Side-chain changes in a minibinder against a bacterial four-helix bundle protein

The target was a bacterial four-helix bundle protein, possibly one domain of a longer chain. Its binding site comprised a stretch of helix near the N-terminus, a later loop and the start of the following helix.

Target sequence: MMDEKDNLIVAKSYQFALMIIELYKFLSDNKREYVLSKQLLRSGTSIGANVDEAQAAISKKDFVSKMSIASKEARESKYWLLLLKDSGYIDNNKSKVKVLLHEIDSIIKILTSIVKTGQNNGK

Starting minibinder, 69 residues: SKIEEIENSLPEDEKEIFRKVIEVAEKYGLLSKVSADLAYKVFDRLQFVSDANDEELILSVIKEAIKNQ

At the site, target residues L23, F26, I90, V97 and L100 offered nonpolar surface among the polar E22, K25, D29, N30, K31, D91 and K96. None of these binders was made or assayed; all structures and binding effects were computed.

The first design combined R45L, S50D and L57I. Binder R45, in helix 3, had rested against target K25 and F26, with a salt bridge to D29 and a hydrogen bond to N30. Loop residue S50 had hydrogen-bonded to target D91, and L57 in helix 4 had touched target N30. Predicted binding went down, and the starting design was retained. No reliable pose emerged. An aspartate beside D91 may have been repelled, but the three changes could not be separated.

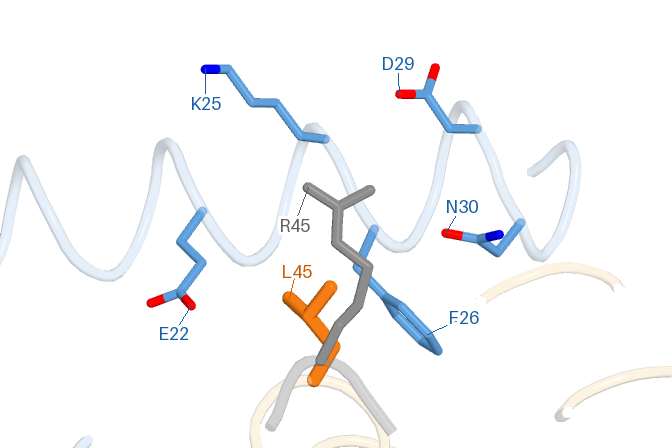
R45L, with the old side chain gray, the new one orange, and target residues including K25, F26, D29 and N30 blue. Throughout, dashed lines are the polar contacts of just the one model drawn; the description keeps to bonds found in a majority of the models.

F48Y changed a helix 3 residue that lay against target E22, L23, F26 and K96 and shared a backbone hydrogen bond with D91. The predicted effect on affinity was beneficial, making this the best design so far. Tyrosine kept the backbone bond, hydrogen-bonded to E22 and reached V97, while binder R45 gained a bond to the backbone of target K25. The slightly longer aromatic side chain probably filled the site better.

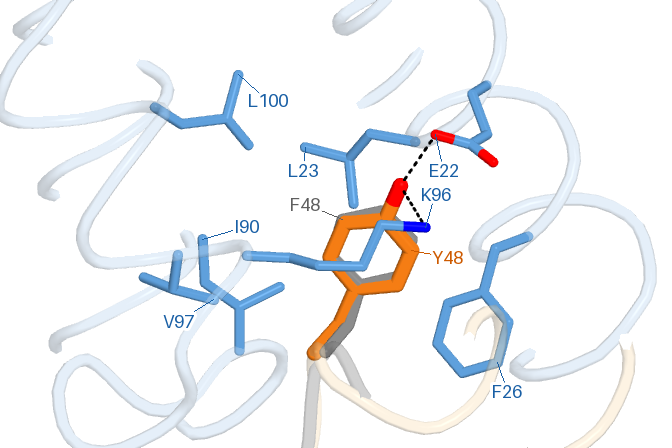
F48Y among target E22, L23, F26, K96 and V97.

R45V replaced the arginine spanning target K25, F26, D29 and N30. The modelled interface was plausibly less stable, so arginine stayed. The binder could not be placed with confidence. Valine's branching next to the backbone suits helices poorly, which may have mattered as much as any lost contact.

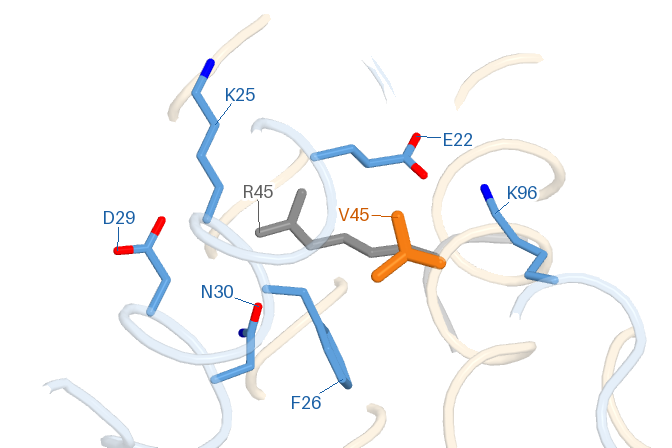
R45V beside target K25, F26, D29 and N30.

D51Y altered a binder loop residue that formed a salt bridge with target K31. Computed binding was lower, and the change was dropped. Without a dependable pose the cause remained open, though a bulky ring may have fitted this loop badly.

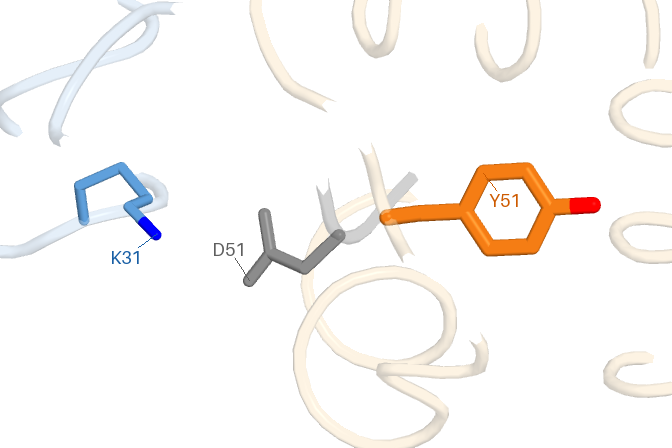
D51Y near target K31.

S50L enlarged the neighboring loop serine, which sat against target D91. Binding was predicted to fall, and serine was kept. The complex was uncertain; leucine was perhaps too large and greasy to sit beside a carboxylate.

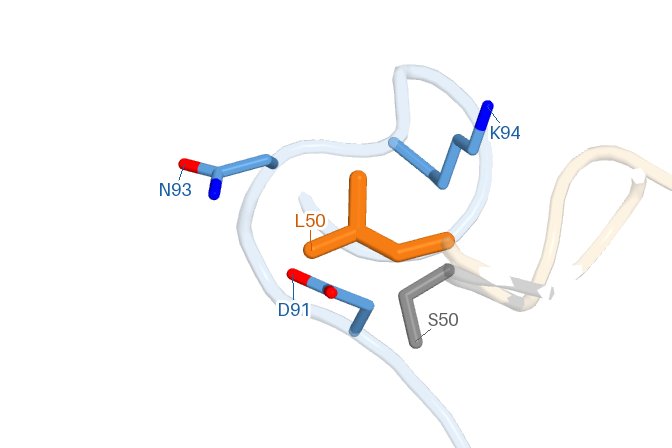
S50L with target D91, N93 and K94.

D51P put proline in place of the aspartate paired with target K31. Little effect on affinity was expected, and the F48Y design remained the best so far. Proline made no lasting target contact. Binder D44 and S50 lost packing against target K96 and D91, respectively, and Y48 lost its bond to target E22, but binder L57 now reached K31. The salt bridge therefore seemed dispensable, possibly because the new packing compensated.

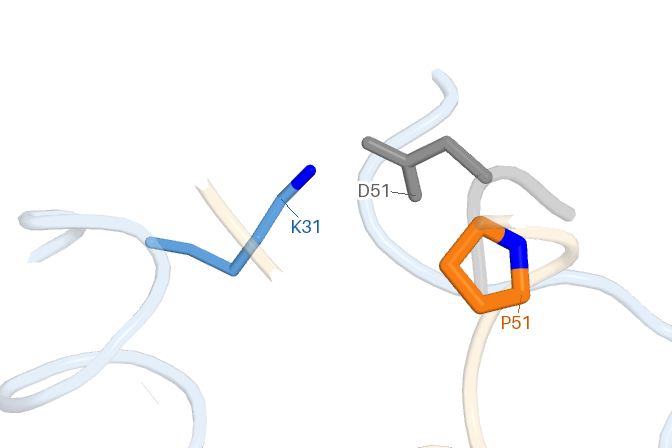
D51P near target K31.

L46N changed a helix 3 leucine that had no consistent contact with the target. The predicted interface was plausibly much less stable, and the change was discarded. No trustworthy pose was found, and direct contacts did not explain the loss. Leucine may have supported the binder's own fold, a role poorly suited to polar asparagine.

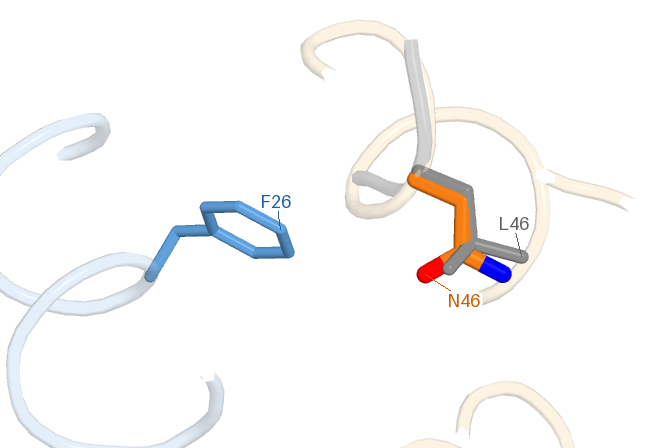
L46N with target F26.

L57F placed a ring in helix 4, where leucine touched target F26 and N30. Predicted binding was much higher, and the design carrying F48Y and L57F became the best so far. Phenylalanine kept both contacts and added K31. Binder Q47 gained a backbone hydrogen bond with target K96, while binder D44 lost its bond to that backbone and its unfavorable closeness to target E22. R45 lost its bond to the target K25 backbone. The broad ring probably covered F26 and the hydrocarbon part of K31 more fully.

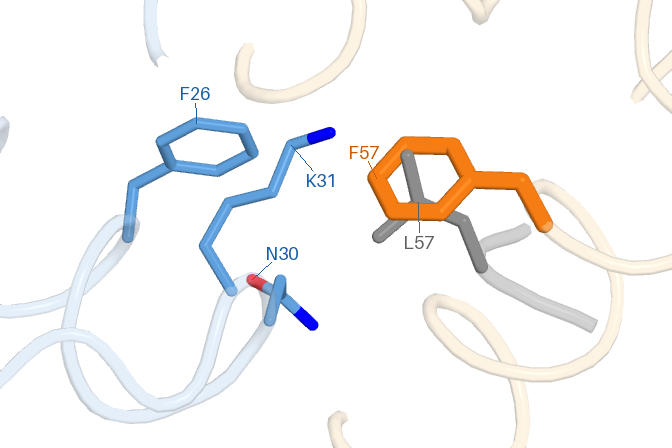
L57F against target F26, N30 and K31.

V61H changed the valine one turn along helix 4, which rested on target N30. Computed binding went down sharply, so valine stayed. The model gave no firm placement. A larger, polar ring may not have fitted the space that valine occupied.

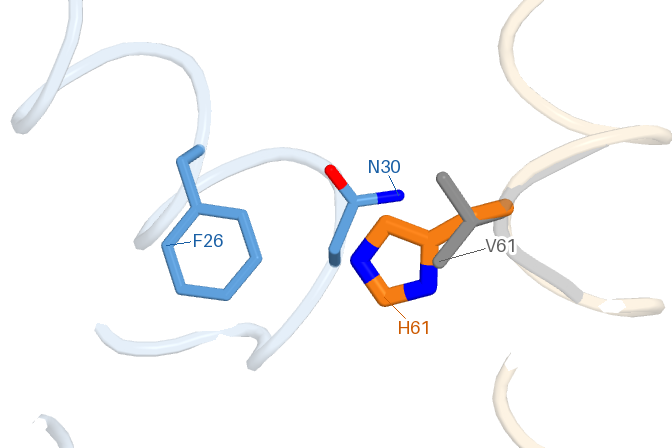
V61H laid onto the earlier design's pose, with target F26 and N30.

V49E introduced an acid at a binder loop position touching target F26. The expected effect on affinity was strongly detrimental, and the change was rejected. The new contacts could not be established, but pressing a charge against an aromatic face would likely cost hydration with little in return.

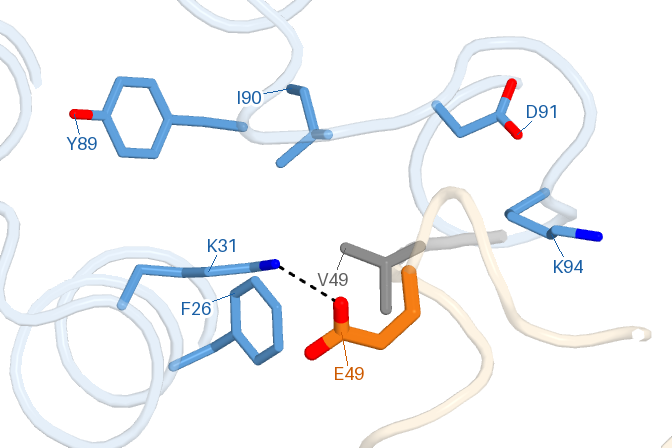
V49E among target F26, K31, Y89, I90 and D91.

Y48K replaced the tyrosine that now lay against target L23, F26, K96 and V97 and hydrogen-bonded to the backbones of L23 and D91. The modelled interface was plausibly far less stable, and tyrosine was retained. No convincing complex emerged. Flexible, charged lysine was presumably a poor substitute for a ring on this largely nonpolar patch, especially beside K96.

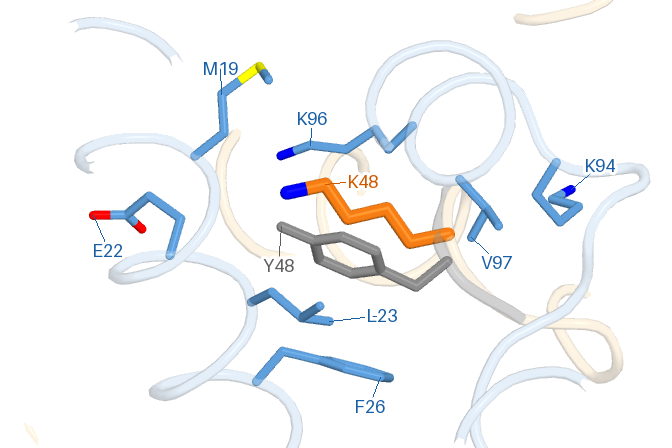
Y48K laid onto the earlier design's pose, with target L23, F26, K96 and V97.

V61A shortened the valine on target N30. Predicted binding was much lower, and the change was not kept. Alanine only grazed N30, and binder Q47 lost its backbone bond with target K96. Together with V61H, this suggested a need for moderate nonpolar bulk, whether for contact or for the binder's own packing.

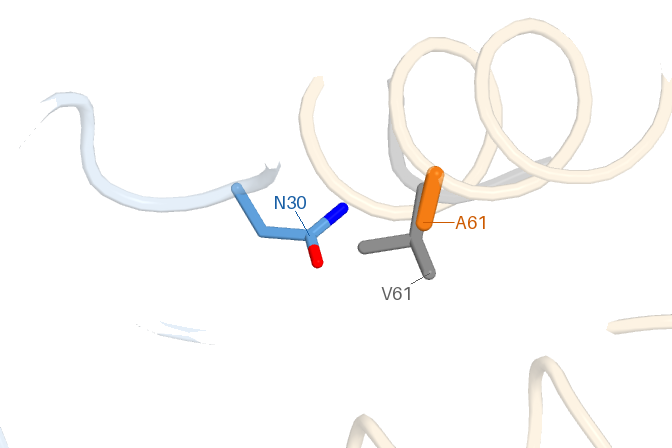
V61A beside target N30.

The next design combined Y28H, R45V and V61E. Binder Y28, in helix 2, had no persistent target contact; R45 engaged target K25, F26, D29 and N30, and V61 also touched N30. Binding was computed to drop steeply, and none was carried forward. The pose was unresolved. R45V had already been unfavorable alone, and position 61 had been sensitive to replacement, but each change's share was unknown.

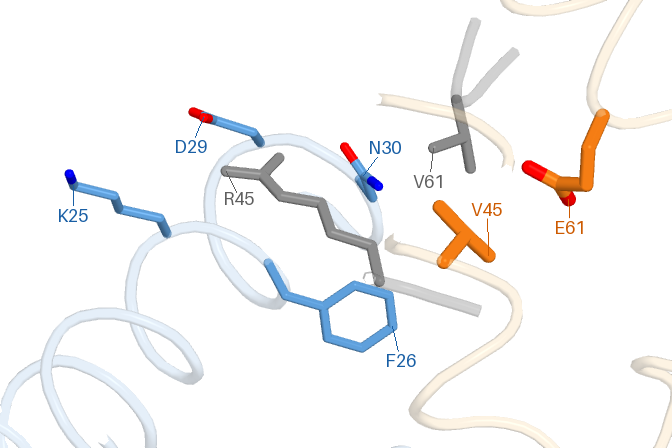
R45V and V61E with target K25, F26, D29 and N30.

F57Y added a hydroxyl to the ring lying on target F26, N30 and K31. The predicted effect on affinity was severely detrimental, so phenylalanine stayed. There was no reliable geometry to inspect. The hydroxyl may have been crowded, or buried without a hydrogen-bond partner.

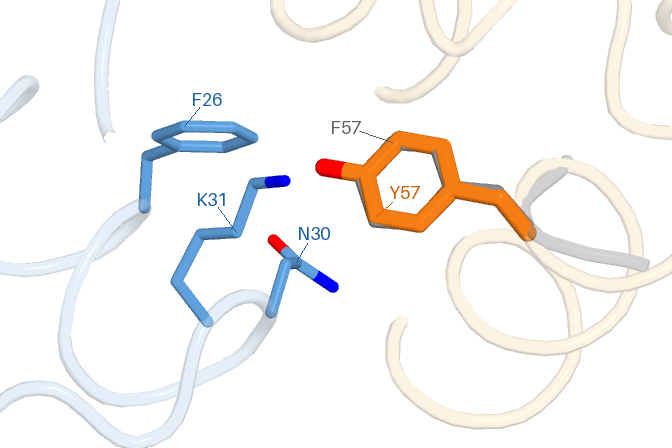
F57Y laid onto the earlier design's pose, with target F26, N30 and K31.

Y48F, N53D and F57Y were made together. Binder Y48 had contacted target L23, F26, D91, K96 and V97, loop residue N53 had no regular target partner, and F57 had covered target F26, N30 and K31. The computed interface was plausibly much less stable, and the set was dropped. Its binding mode was uncertain. F57Y could have sufficed for the loss, although Y48F also undid an earlier gain.

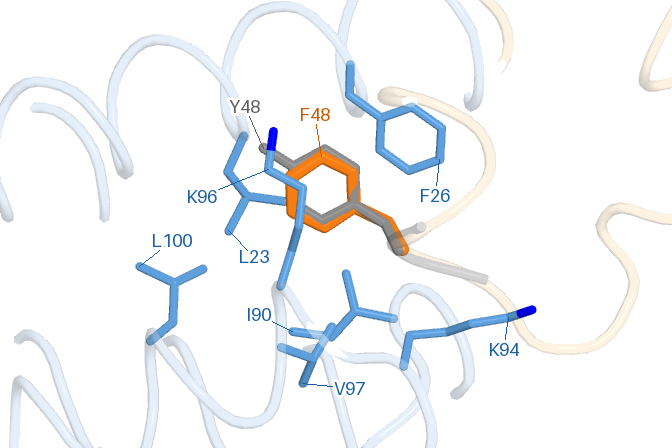
Y48F among target L23, F26, K96 and V97.

Another design combined Y48W, D51E and E64Q. Binder Y48 had occupied the patch formed by target L23, F26, K96 and V97, D51 had paired with target K31, and E64 in helix 4 had touched the like-charged target D29. Predicted binding was higher, and this became the best design so far. Tryptophan kept that packing and the backbone bond to D91, lost the hydrogen bond to L23, and reached target I90 and L100. E51 preserved the salt bridge, and Q64 touched D29 without the charge conflict. At target K96, binder D44 traded packing for a backbone hydrogen bond, while Q47 lost its own. Fuller nonpolar burial and reduced repulsion were both reasonable explanations, but neither was isolated.

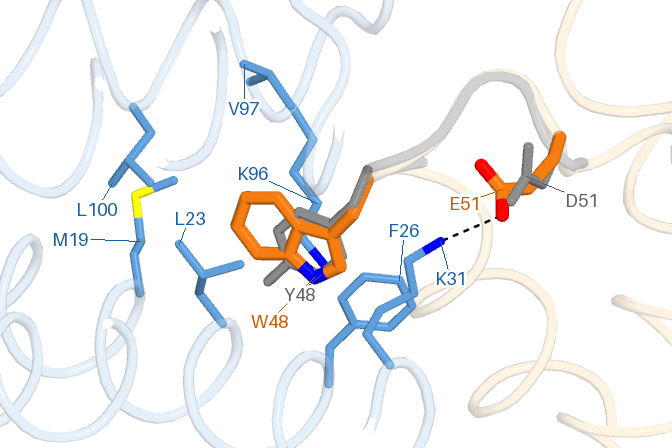
Y48W and D51E with target L23, F26, K31, K96, V97 and L100.

F43Y, R45D and Q47M all fell in helix 3. Binder F43 had made no sustained target contact, R45 had engaged target K25, F26, D29 and N30, and Q47 had leaned on target K96. Predicted binding stayed about level, and the changes were not adopted. Y43 remained off the interface, M47 kept the K96 contact, and D45 touched F26 but sat near the like-charged target E22. Binder E14 gained a hydrogen bond to target S95, and D44 returned from backbone bonding to packing at K96. Binder S50 lost its bond to target D91, and V61 its contact with N30. Gains may have offset losses; in this combination, arginine at 45 appeared unnecessary.

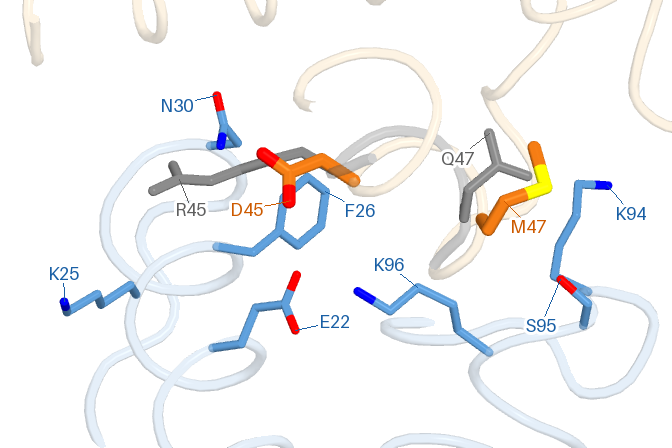
R45D and Q47M with target E22, K25, F26, N30 and K96.

The best design overall carried F48W, D51E, L57F and E64Q relative to the start. It was predicted to bind far better than the starting design, with a confidently modelled interface.

Final sequence: SKIEEIENSLPEDEKEIFRKVIEVAEKYGLLSKVSADLAYKVFDRLQWVSEANDEEFILSVIKQAIKNQ

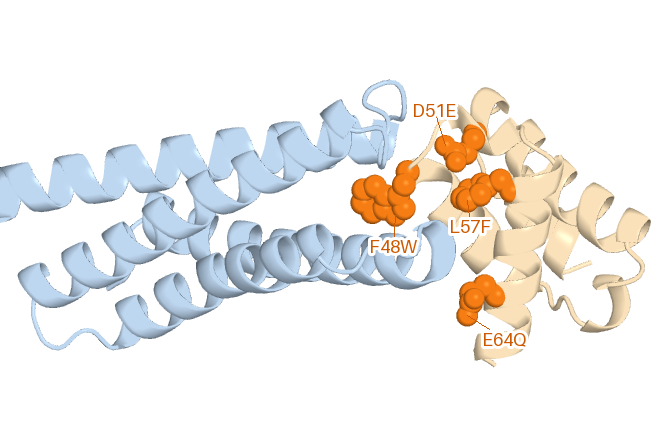
The whole final complex, with the target pale blue, the binder pale orange and side chains that differ from the start as orange spheres.

For this target, the predictions favored two aromatic binder residues around target F26. Position 48 did best with a large ring, with tryptophan in the best combination reaching target L23, I90, V97 and L100 while its backbone bonded to D91. Position 57 favored phenylalanine across target F26, N30 and K31. Supporting them in the binder were valines at 49 and 61, a small serine at 50, and leucine at 46, probably for the fold.

Around these, the favored design paired binder D44 with target K96, R45 with D29 and E51 with K31, and set neutral Q64 beside D29, although the salt bridges from 45 and 51 could be lost in some designs at little predicted cost. The predictions argued against lysine at 48, glutamate at 49, tyrosine at 51 or 57, leucine at 50, valine at 45, asparagine at 46, and either alanine or histidine at 61.